A binder to this Toprim domain-containing protein from Bacillota faces a mixed surface: hydrophobic helix side chains that can be buried, beside polar groups and charged loops that need partners or water.

Target sequence: MRGSDKRYAFSLPANGDNTELHLFESAIDLLSYCTLAQLQGKDWRQVHLLSLAGIHGPAADKDESAIPVALLSYLNCYPQIQRLALHLDNDEPGRLAAAMIQQQLGQTYSTVNAPPARKDVNDDLMVYRKQREAASR

Starting nanobody: QVQLQESGGGLVQAGGSLRLSCAASGYDVIYYMQGWYRQAPGKEREFVAAIIVGGKLKYADSVKGRFTISRDNAKNTVYLQMNSLKPEDTAVYYCAASRRYSGDPDYWGQGTQVTVSS

The predicted pose of the binder on its target:
């Protein structure tokens, strides 16, 4: 059953041979990023987008230092990827996960930590919308 | 249970070729760093080659251009093609695997002897 395989997390592949991958903790954060980009006149289709929490389950890899299987599977499917941008939650678990990814993959991939200003990307979207509504009145 | 079994070692003349195989079980090779290391008598074990995530390859400078690492995902097997062999390539060759992409490998095979005569 395809939906239960943790190798196939929610993703939106980039157009063409784009080499940049953006990582999110949830599908909601990924889609919030796309909405933010669209509202700001940016083209989200020019980068690969991947959620690390696609198929949930307590049977996920219990090695706390291991790279998530969803990320490994995606990188194996798209060998052209060279750069990773990390948009994990701006809390202690998210910061630790981002640091672990950078520590283990940073000699193979160029990595940039770009956490949201608030707790997560969805929160950033909500603040942006409020500010935009206030400005238009 | 993770197991690694090397094969393909032996005696070969300088300038010759050998192909080493590493049959893996207990894990899927595409989710692990796979590598080859070697140890000559009286020397420390040294890195030879690795396949890391995304299919990216790394080689020790001493073997670049002569050795090729590859894998067959369907057979869960990693290979080391060794061409233009030199006497200094004589060593026990070890297959290794790790879920971590930095630091020392977690799992090792028993090793296979490669002897290159002049």
């Amino acid at each position: 059953m395809r939906g239960s395989d943790k190798r196939y997390a929610f993703s939106l592949p980039a157009n063409g041979d784009n080499t940049e991958l953006h990582l999110f903790e949830s599908a909601i954060d990924l889609l919030s990023y796309c909405t933010l980009a669209q509202l700001q006149g940016k083209d989200w289709r020019q980068v690969h987008l991947l959620s690390l929490a696609g198929i949930h389950g307590p049977a996920a890899d219990k090695d706390e230092s291991a790279i998530p299987v969803a990320l490994l599977s995606y990188l194996n499917c798209y060998p052209q990827i060279q750069r990773l941008a990390l948009h994990l939650d701006n809390d202690e678990p998210g910061r630790l996960a981002a640091a672990m990814i950078q520590q283990q993959l940073g000699q193979t991939y160029s990595t940039v930590n770009a956490p949201p200003a608030r707790k997560d990307v969805n929160d950033d979207l909500m603040v942006y919308r409020k500010q935009r509504e206030a400005a238009s009145r | 249970q993770v197991q690694l079994q090397e094969s393909g070692g032996g005696l070969v003349q300088a300038g010759g070729s050998l192909r080493l195989s590493c049959a893996a079980s207990g894990y899927d090779v595409i989710y692990y760093m796979q590598g080859w290391y070697r140890q000559a008598p009286g020397k420390e074990r040294e890195f030879v080659a690795a396949i890391i995530v995304g299919g990216k390859l790394k080689y020790a400078d001493s073997v670049k251009g002569r050795f090729t690492i590859s894998r067959d995902n369907a057979k869960n097997t990693v290979y080391l093609q060794m061409n233009s062999l030199k006497p200094e390539d004589t060593a026990v060759y070890y297959c290794a695997a790790s879920r971590r992409y930095s630091g020392d490998p977690d799992y090792w095979g028993q090793g296979t002897q490669v002897t290159v005569s002049s």

Structures and outcomes here all come from computer prediction, with nothing measured in the lab. Numbering runs sequentially along each chain. Every edit is to the binder, and each mutant is compared with the baseline, the best design so far, which changes only when a mutant beats it.

The first mutant carries I30K, Y31W and R100L. The I30 backbone hydrogen-bonds to target N76, Y31 lies against target R7, V69, L72 and S73, and R100 grazes target S65 and Q104. The result is a large predicted loss. No reliable pose emerges, so contacts cannot explain it.

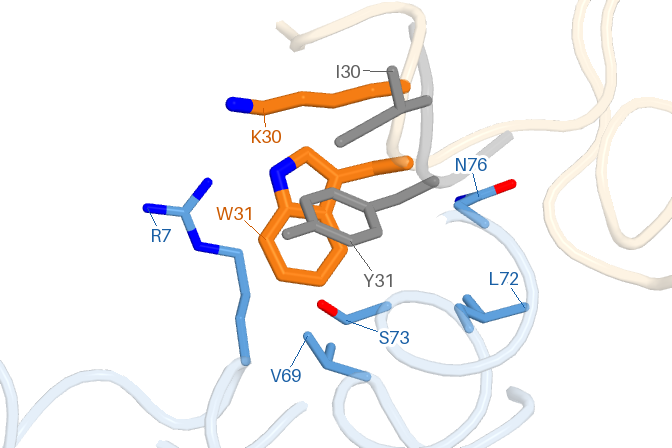
Y31W and I30K on the baseline pose, old side chains gray and new ones orange, with target R7, V69, S73 and N76 in blue. Only one of the repeated predictions is pictured each time, with dashes for its possible hydrogen bonds; the text counts only contacts that most of the models share.

I30V, Y31H and R99S revisit those CDR1 positions and replace an arginine that forms a salt bridge with target D61. This mutant comes out behind in the prediction. V30 keeps the backbone bond, H31 hydrogen-bonds to target S73, and S99 pairs backbones with target I67. These bonds may not repay the lost salt bridge and packing.

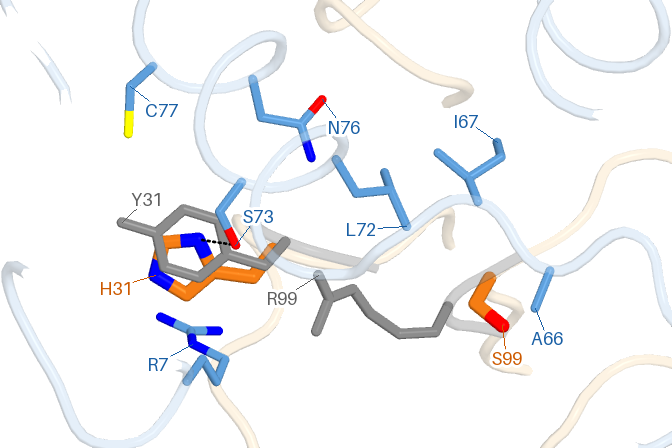
Y31H and R99S in the mutant's pose, with target R7, I67, L72 and S73.

V29I, I52L and Y101F come next. V29 has no steady partner, I52 touches target T108, and Y101 rests on target I67, L72 and L105, its backbone bonded to target Q104. The set is predicted to impair binding. Conservative as the edits are, the pose is uncertain and the cause unclear.

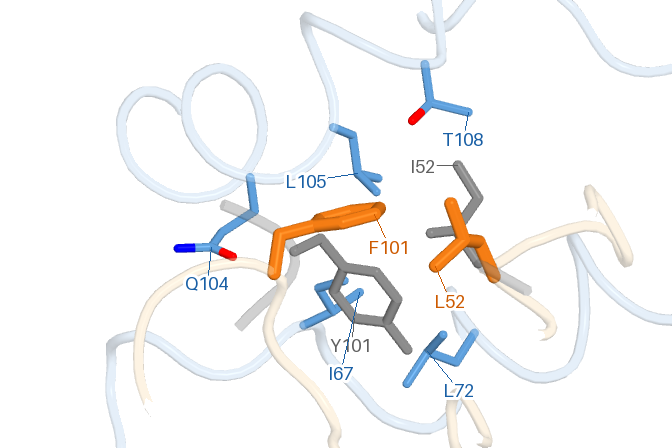
Y101F and I52L beside target I67, L72, Q104, L105 and T108.

Another mutant pairs Y101F with V53I, whose valine sits among target L72, L75, L105 and Y109. A predicted loss follows. I53 additionally reaches target I67, while F101 retains only the backbone bond. The extra bulk may compete with the ring for the same hydrophobic patch.

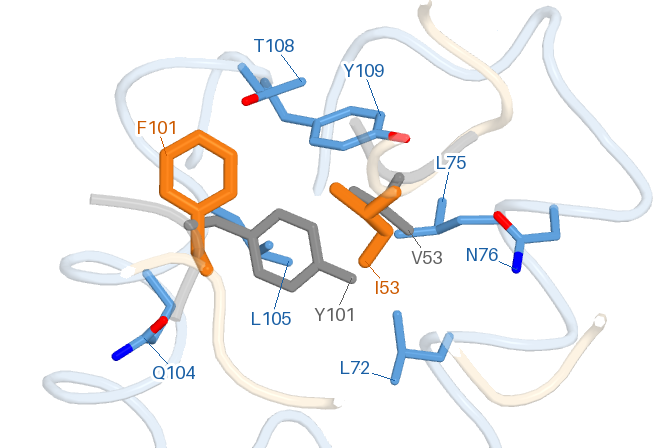
V53I and Y101F with target L72, L75, Q104, L105 and Y109.

R99H and Y101D replace both the partner of target D61 and the ring on that patch. The pair falls far behind in the prediction. There is no dependable pose, but shortening the cation and bringing a carboxylate toward leucines could each be costly.

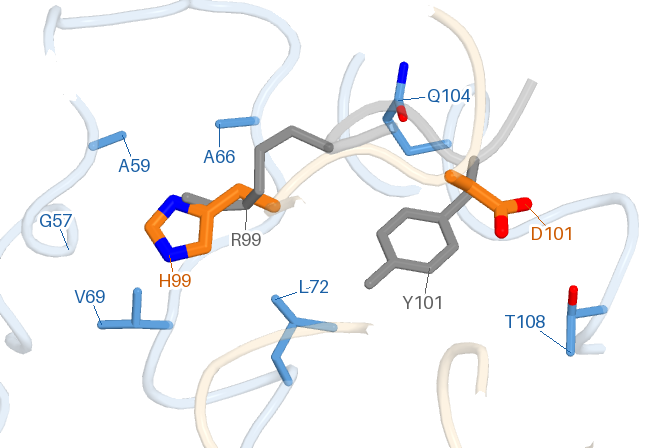
R99H and Y101D near target A66, V69, L72 and Q104.

R99M, again at the salt bridge, accompanies K56W. K56 hydrogen-bonds to the target backbone at P79 and I81 and leans on target T108 and Y109. Predicted binding drops sharply. The binder cannot be placed reliably, though losing both cationic contacts is a plausible cause.

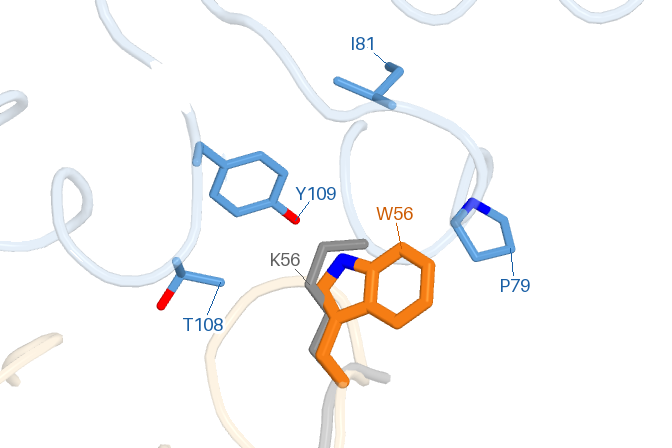
K56W on the baseline pose, with target P79, I81, T108 and Y109.

Y31K and I52T put polar groups where the binder meets target R7, V69, L72, S73 and T108. They are predicted to impair binding severely. No pose is trustworthy; one possibility is that K31 is repelled by target R7.

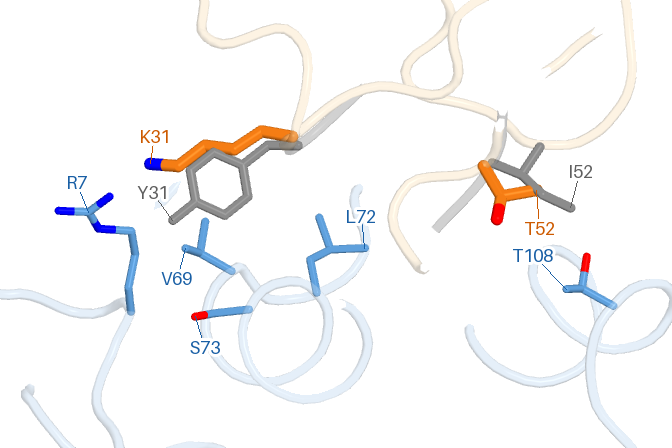
Y31K and I52T on the baseline pose, with target R7, V69, L72 and T108.

Y31H returns with V53T, altering the ring by target R7 and the valine among the target leucines. This mutant comes out ahead in the prediction and becomes the baseline. H31 still touches target R7 and V69, T53 keeps most of the valine's packing and hydrogen-bonds to target Y109, and binder R99 settles along target I67, V69 and L72. The new hydroxyl or the better-seated arginine may help, but neither edit is isolated.

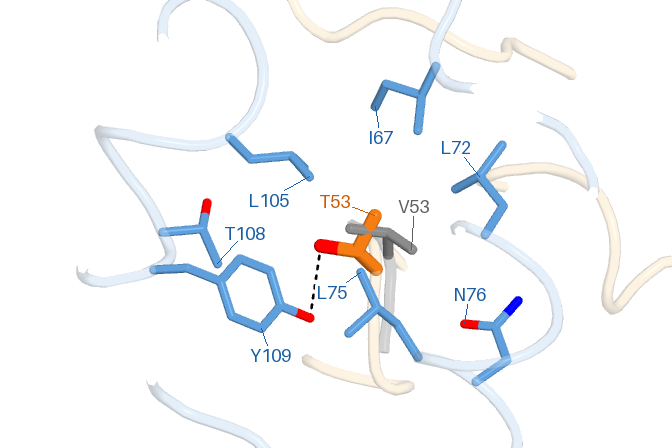
V53T among target L72, L75, L105 and Y109.

D28N, R99I and D106T remove three charges: D28 pairs with target R7, R99 with target D61, and D106 lies near the like-charged target D63. The predicted loss is large. With the pose unresolved, a reasonable guess is that the broken salt bridges outweigh any relief from repulsion.

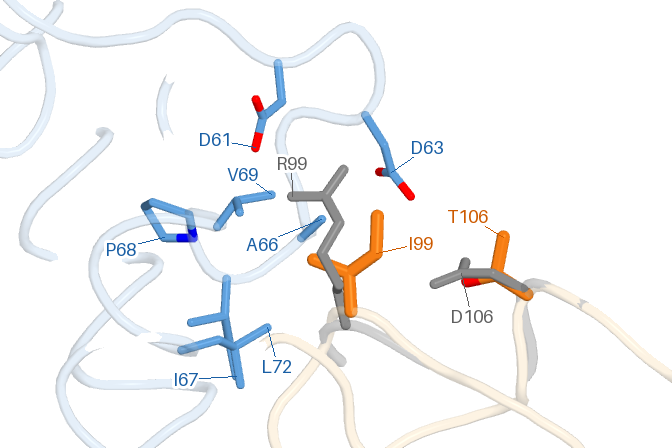
R99I and D106T on the baseline pose, with target D61, D63, I67 and V69.

D28N is also combined with Y32G and T53I. Y32 only brushes target L72 and N76, while T53 bonds to target Y109. The mutant lands far behind in the prediction, without a credible pose. Lost polar contacts or a floppier CDR1 could be responsible.

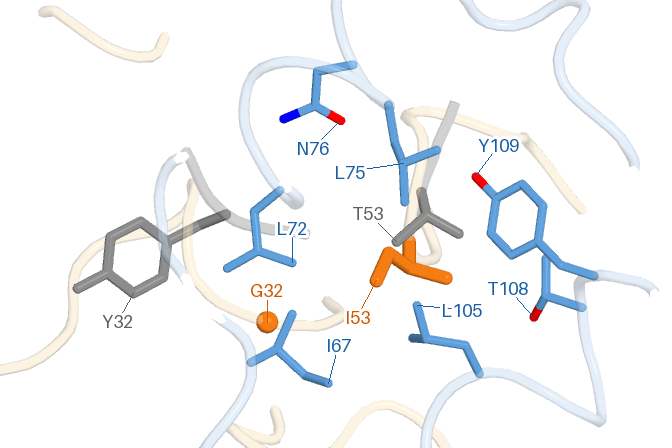
T53I and Y32G with target L72, N76, L105 and Y109.

G54S and Y101L change a glycine whose backbone bonds to target N76 and a tyrosine now touching target I67, Q104, L105 and T108. They bring a predicted gain, and both join the baseline. S54 contacts target L75 and takes over from binder T53 in bonding to target Y109. L101 keeps only the backbone bond to target Q104, while binder M33 meets target I67 and L72, perhaps using room the ring has vacated.

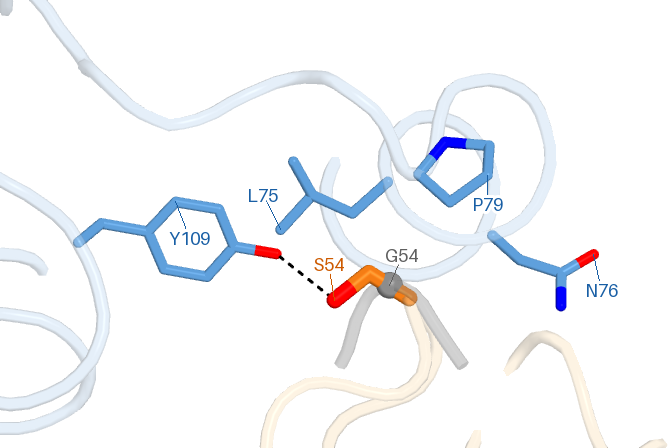
G54S beside target L75, N76, P79 and Y109.

D28Y and K56R replace an aspartate now lacking a steady partner and a lysine resting on target Y109. Together they give a large predicted loss. The pose is too uncertain to show why.

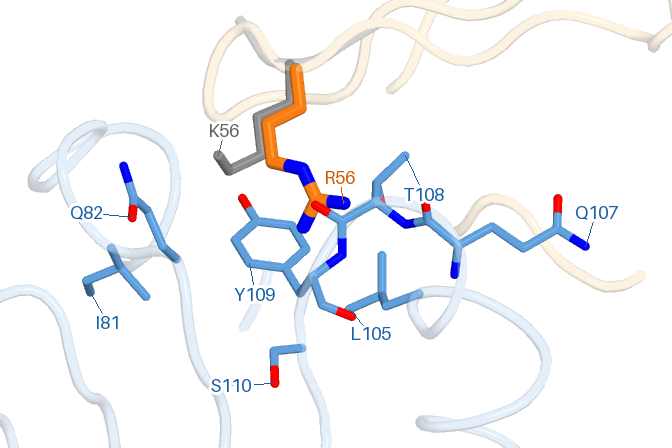
K56R on the baseline pose, with target I81, T108 and Y109.

S54G and R99V remove the serine by target L75 and Y109 and the arginine reaching target D61. The combination is predicted to impair binding greatly. G54 regains its bond to target N76, and V99 keeps the backbone pairing with target I67 and touches target A59, A66 and L72. The missing salt bridge is a likely cost, though the serine's contacts vanish too.

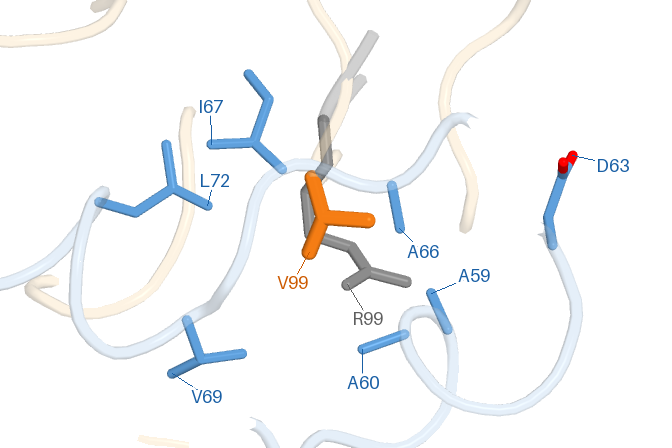
R99V with target A59, A66, I67 and L72.

K56N and L101E alter the side chain on target Y109 and the residue whose backbone holds target Q104. This mutant trails far behind in the prediction and has no settled pose. As with Y101D, an acid may be ill suited beside the hydrophobic patch.

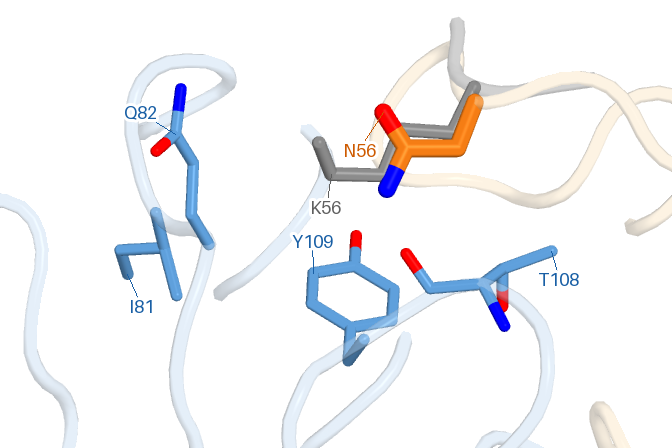
K56N on the baseline pose, with target I81, Q82, T108 and Y109.

I52S and R99Y change the contacts with target T108 and D61, respectively. A large predicted loss results. The new contacts are unknown, but tyrosine cannot supply arginine's charge, which may be part of the cause.

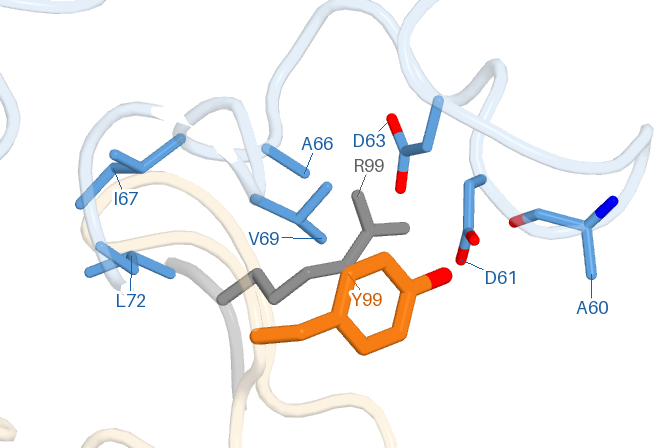
R99Y on the baseline pose, with target D61, A66, V69 and L72.

D28Y, S54G and K56R together replace the unpartnered aspartate and the serine and lysine that both touch target Y109. They are predicted to improve binding and are carried forward. The pose shifts: Y28 lies on target K6 and R7, R56 rests on target T108 and hydrogen-bonds to target Y109, and G54 makes only glancing contact. Binder V2 and Y27 reach target P58, while binder M33 and I52 lose their packing. Only S54G separates this mutant from the D28Y and K56R pair, so glycine makes the difference in this setting, possibly by freeing target Y109 for the arginine.

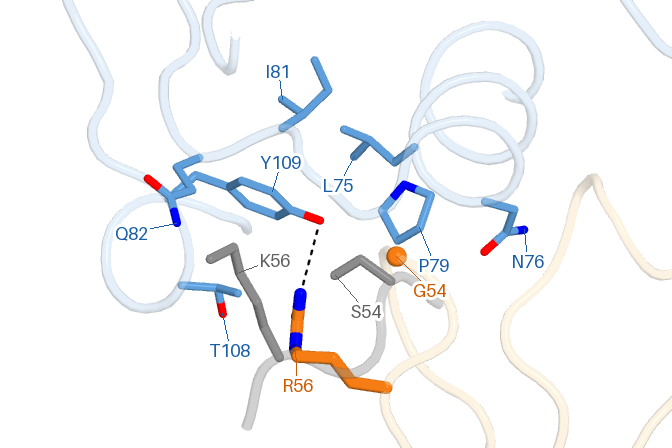
S54G and K56R with target L75, N76, T108 and Y109.

That mutant is the best overall, far ahead of the start in the prediction, with a confidently modelled interface. Its net edits are D28Y, Y31H, V53T, K56R and Y101L.

Final sequence: QVQLQESGGGLVQAGGSLRLSCAASGYYVIHYMQGWYRQAPGKEREFVAAIITGGRLKYADSVKGRFTISRDNAKNTVYLQMNSLKPEDTAVYYCAASRRLSGDPDYWGQGTQVTVSS

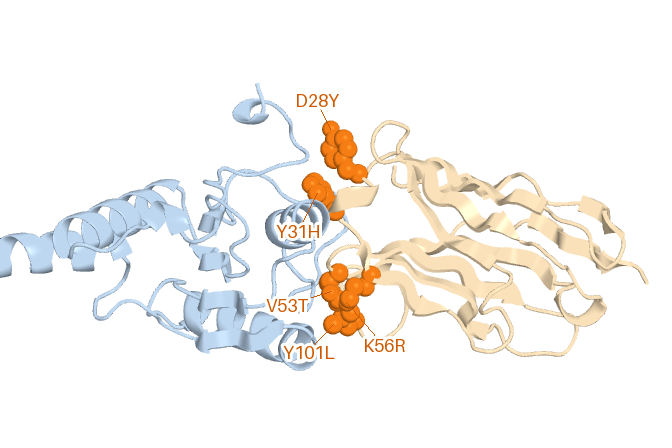
The whole final complex, target pale blue and binder pale orange, with side chains that differ from the start as orange spheres.

The predictions most consistently favor arginine at binder position 99. Its charge meets target D61, its side chain lies along target A66, V69 and L72, and its backbone pairs with target I67. Every mutant replacing it falls behind, although each carries other edits. Beside it, binder R100 pairs with target D63.

In CDR1, the favored design sets aromatic Y27 and Y28 against the target loops at P58 and K6–R7, with hydrophobic I30 by target S73 and N76 and a compact H31 on target R7 and V69. Around target Y109, the predictions favor a small threonine at binder position 53, and arginine at 56 when 54 is glycine. Leucine suffices at 101, where the backbone holds target Q104.

The predictions disfavor combinations that put an acid at 101, lysine or tryptophan at 31, isoleucine at 53, a polar residue at 52 or a neutral one at 56. They also argue for judging CDR2 edits together, since one nearby residue can turn a large predicted loss into a gain.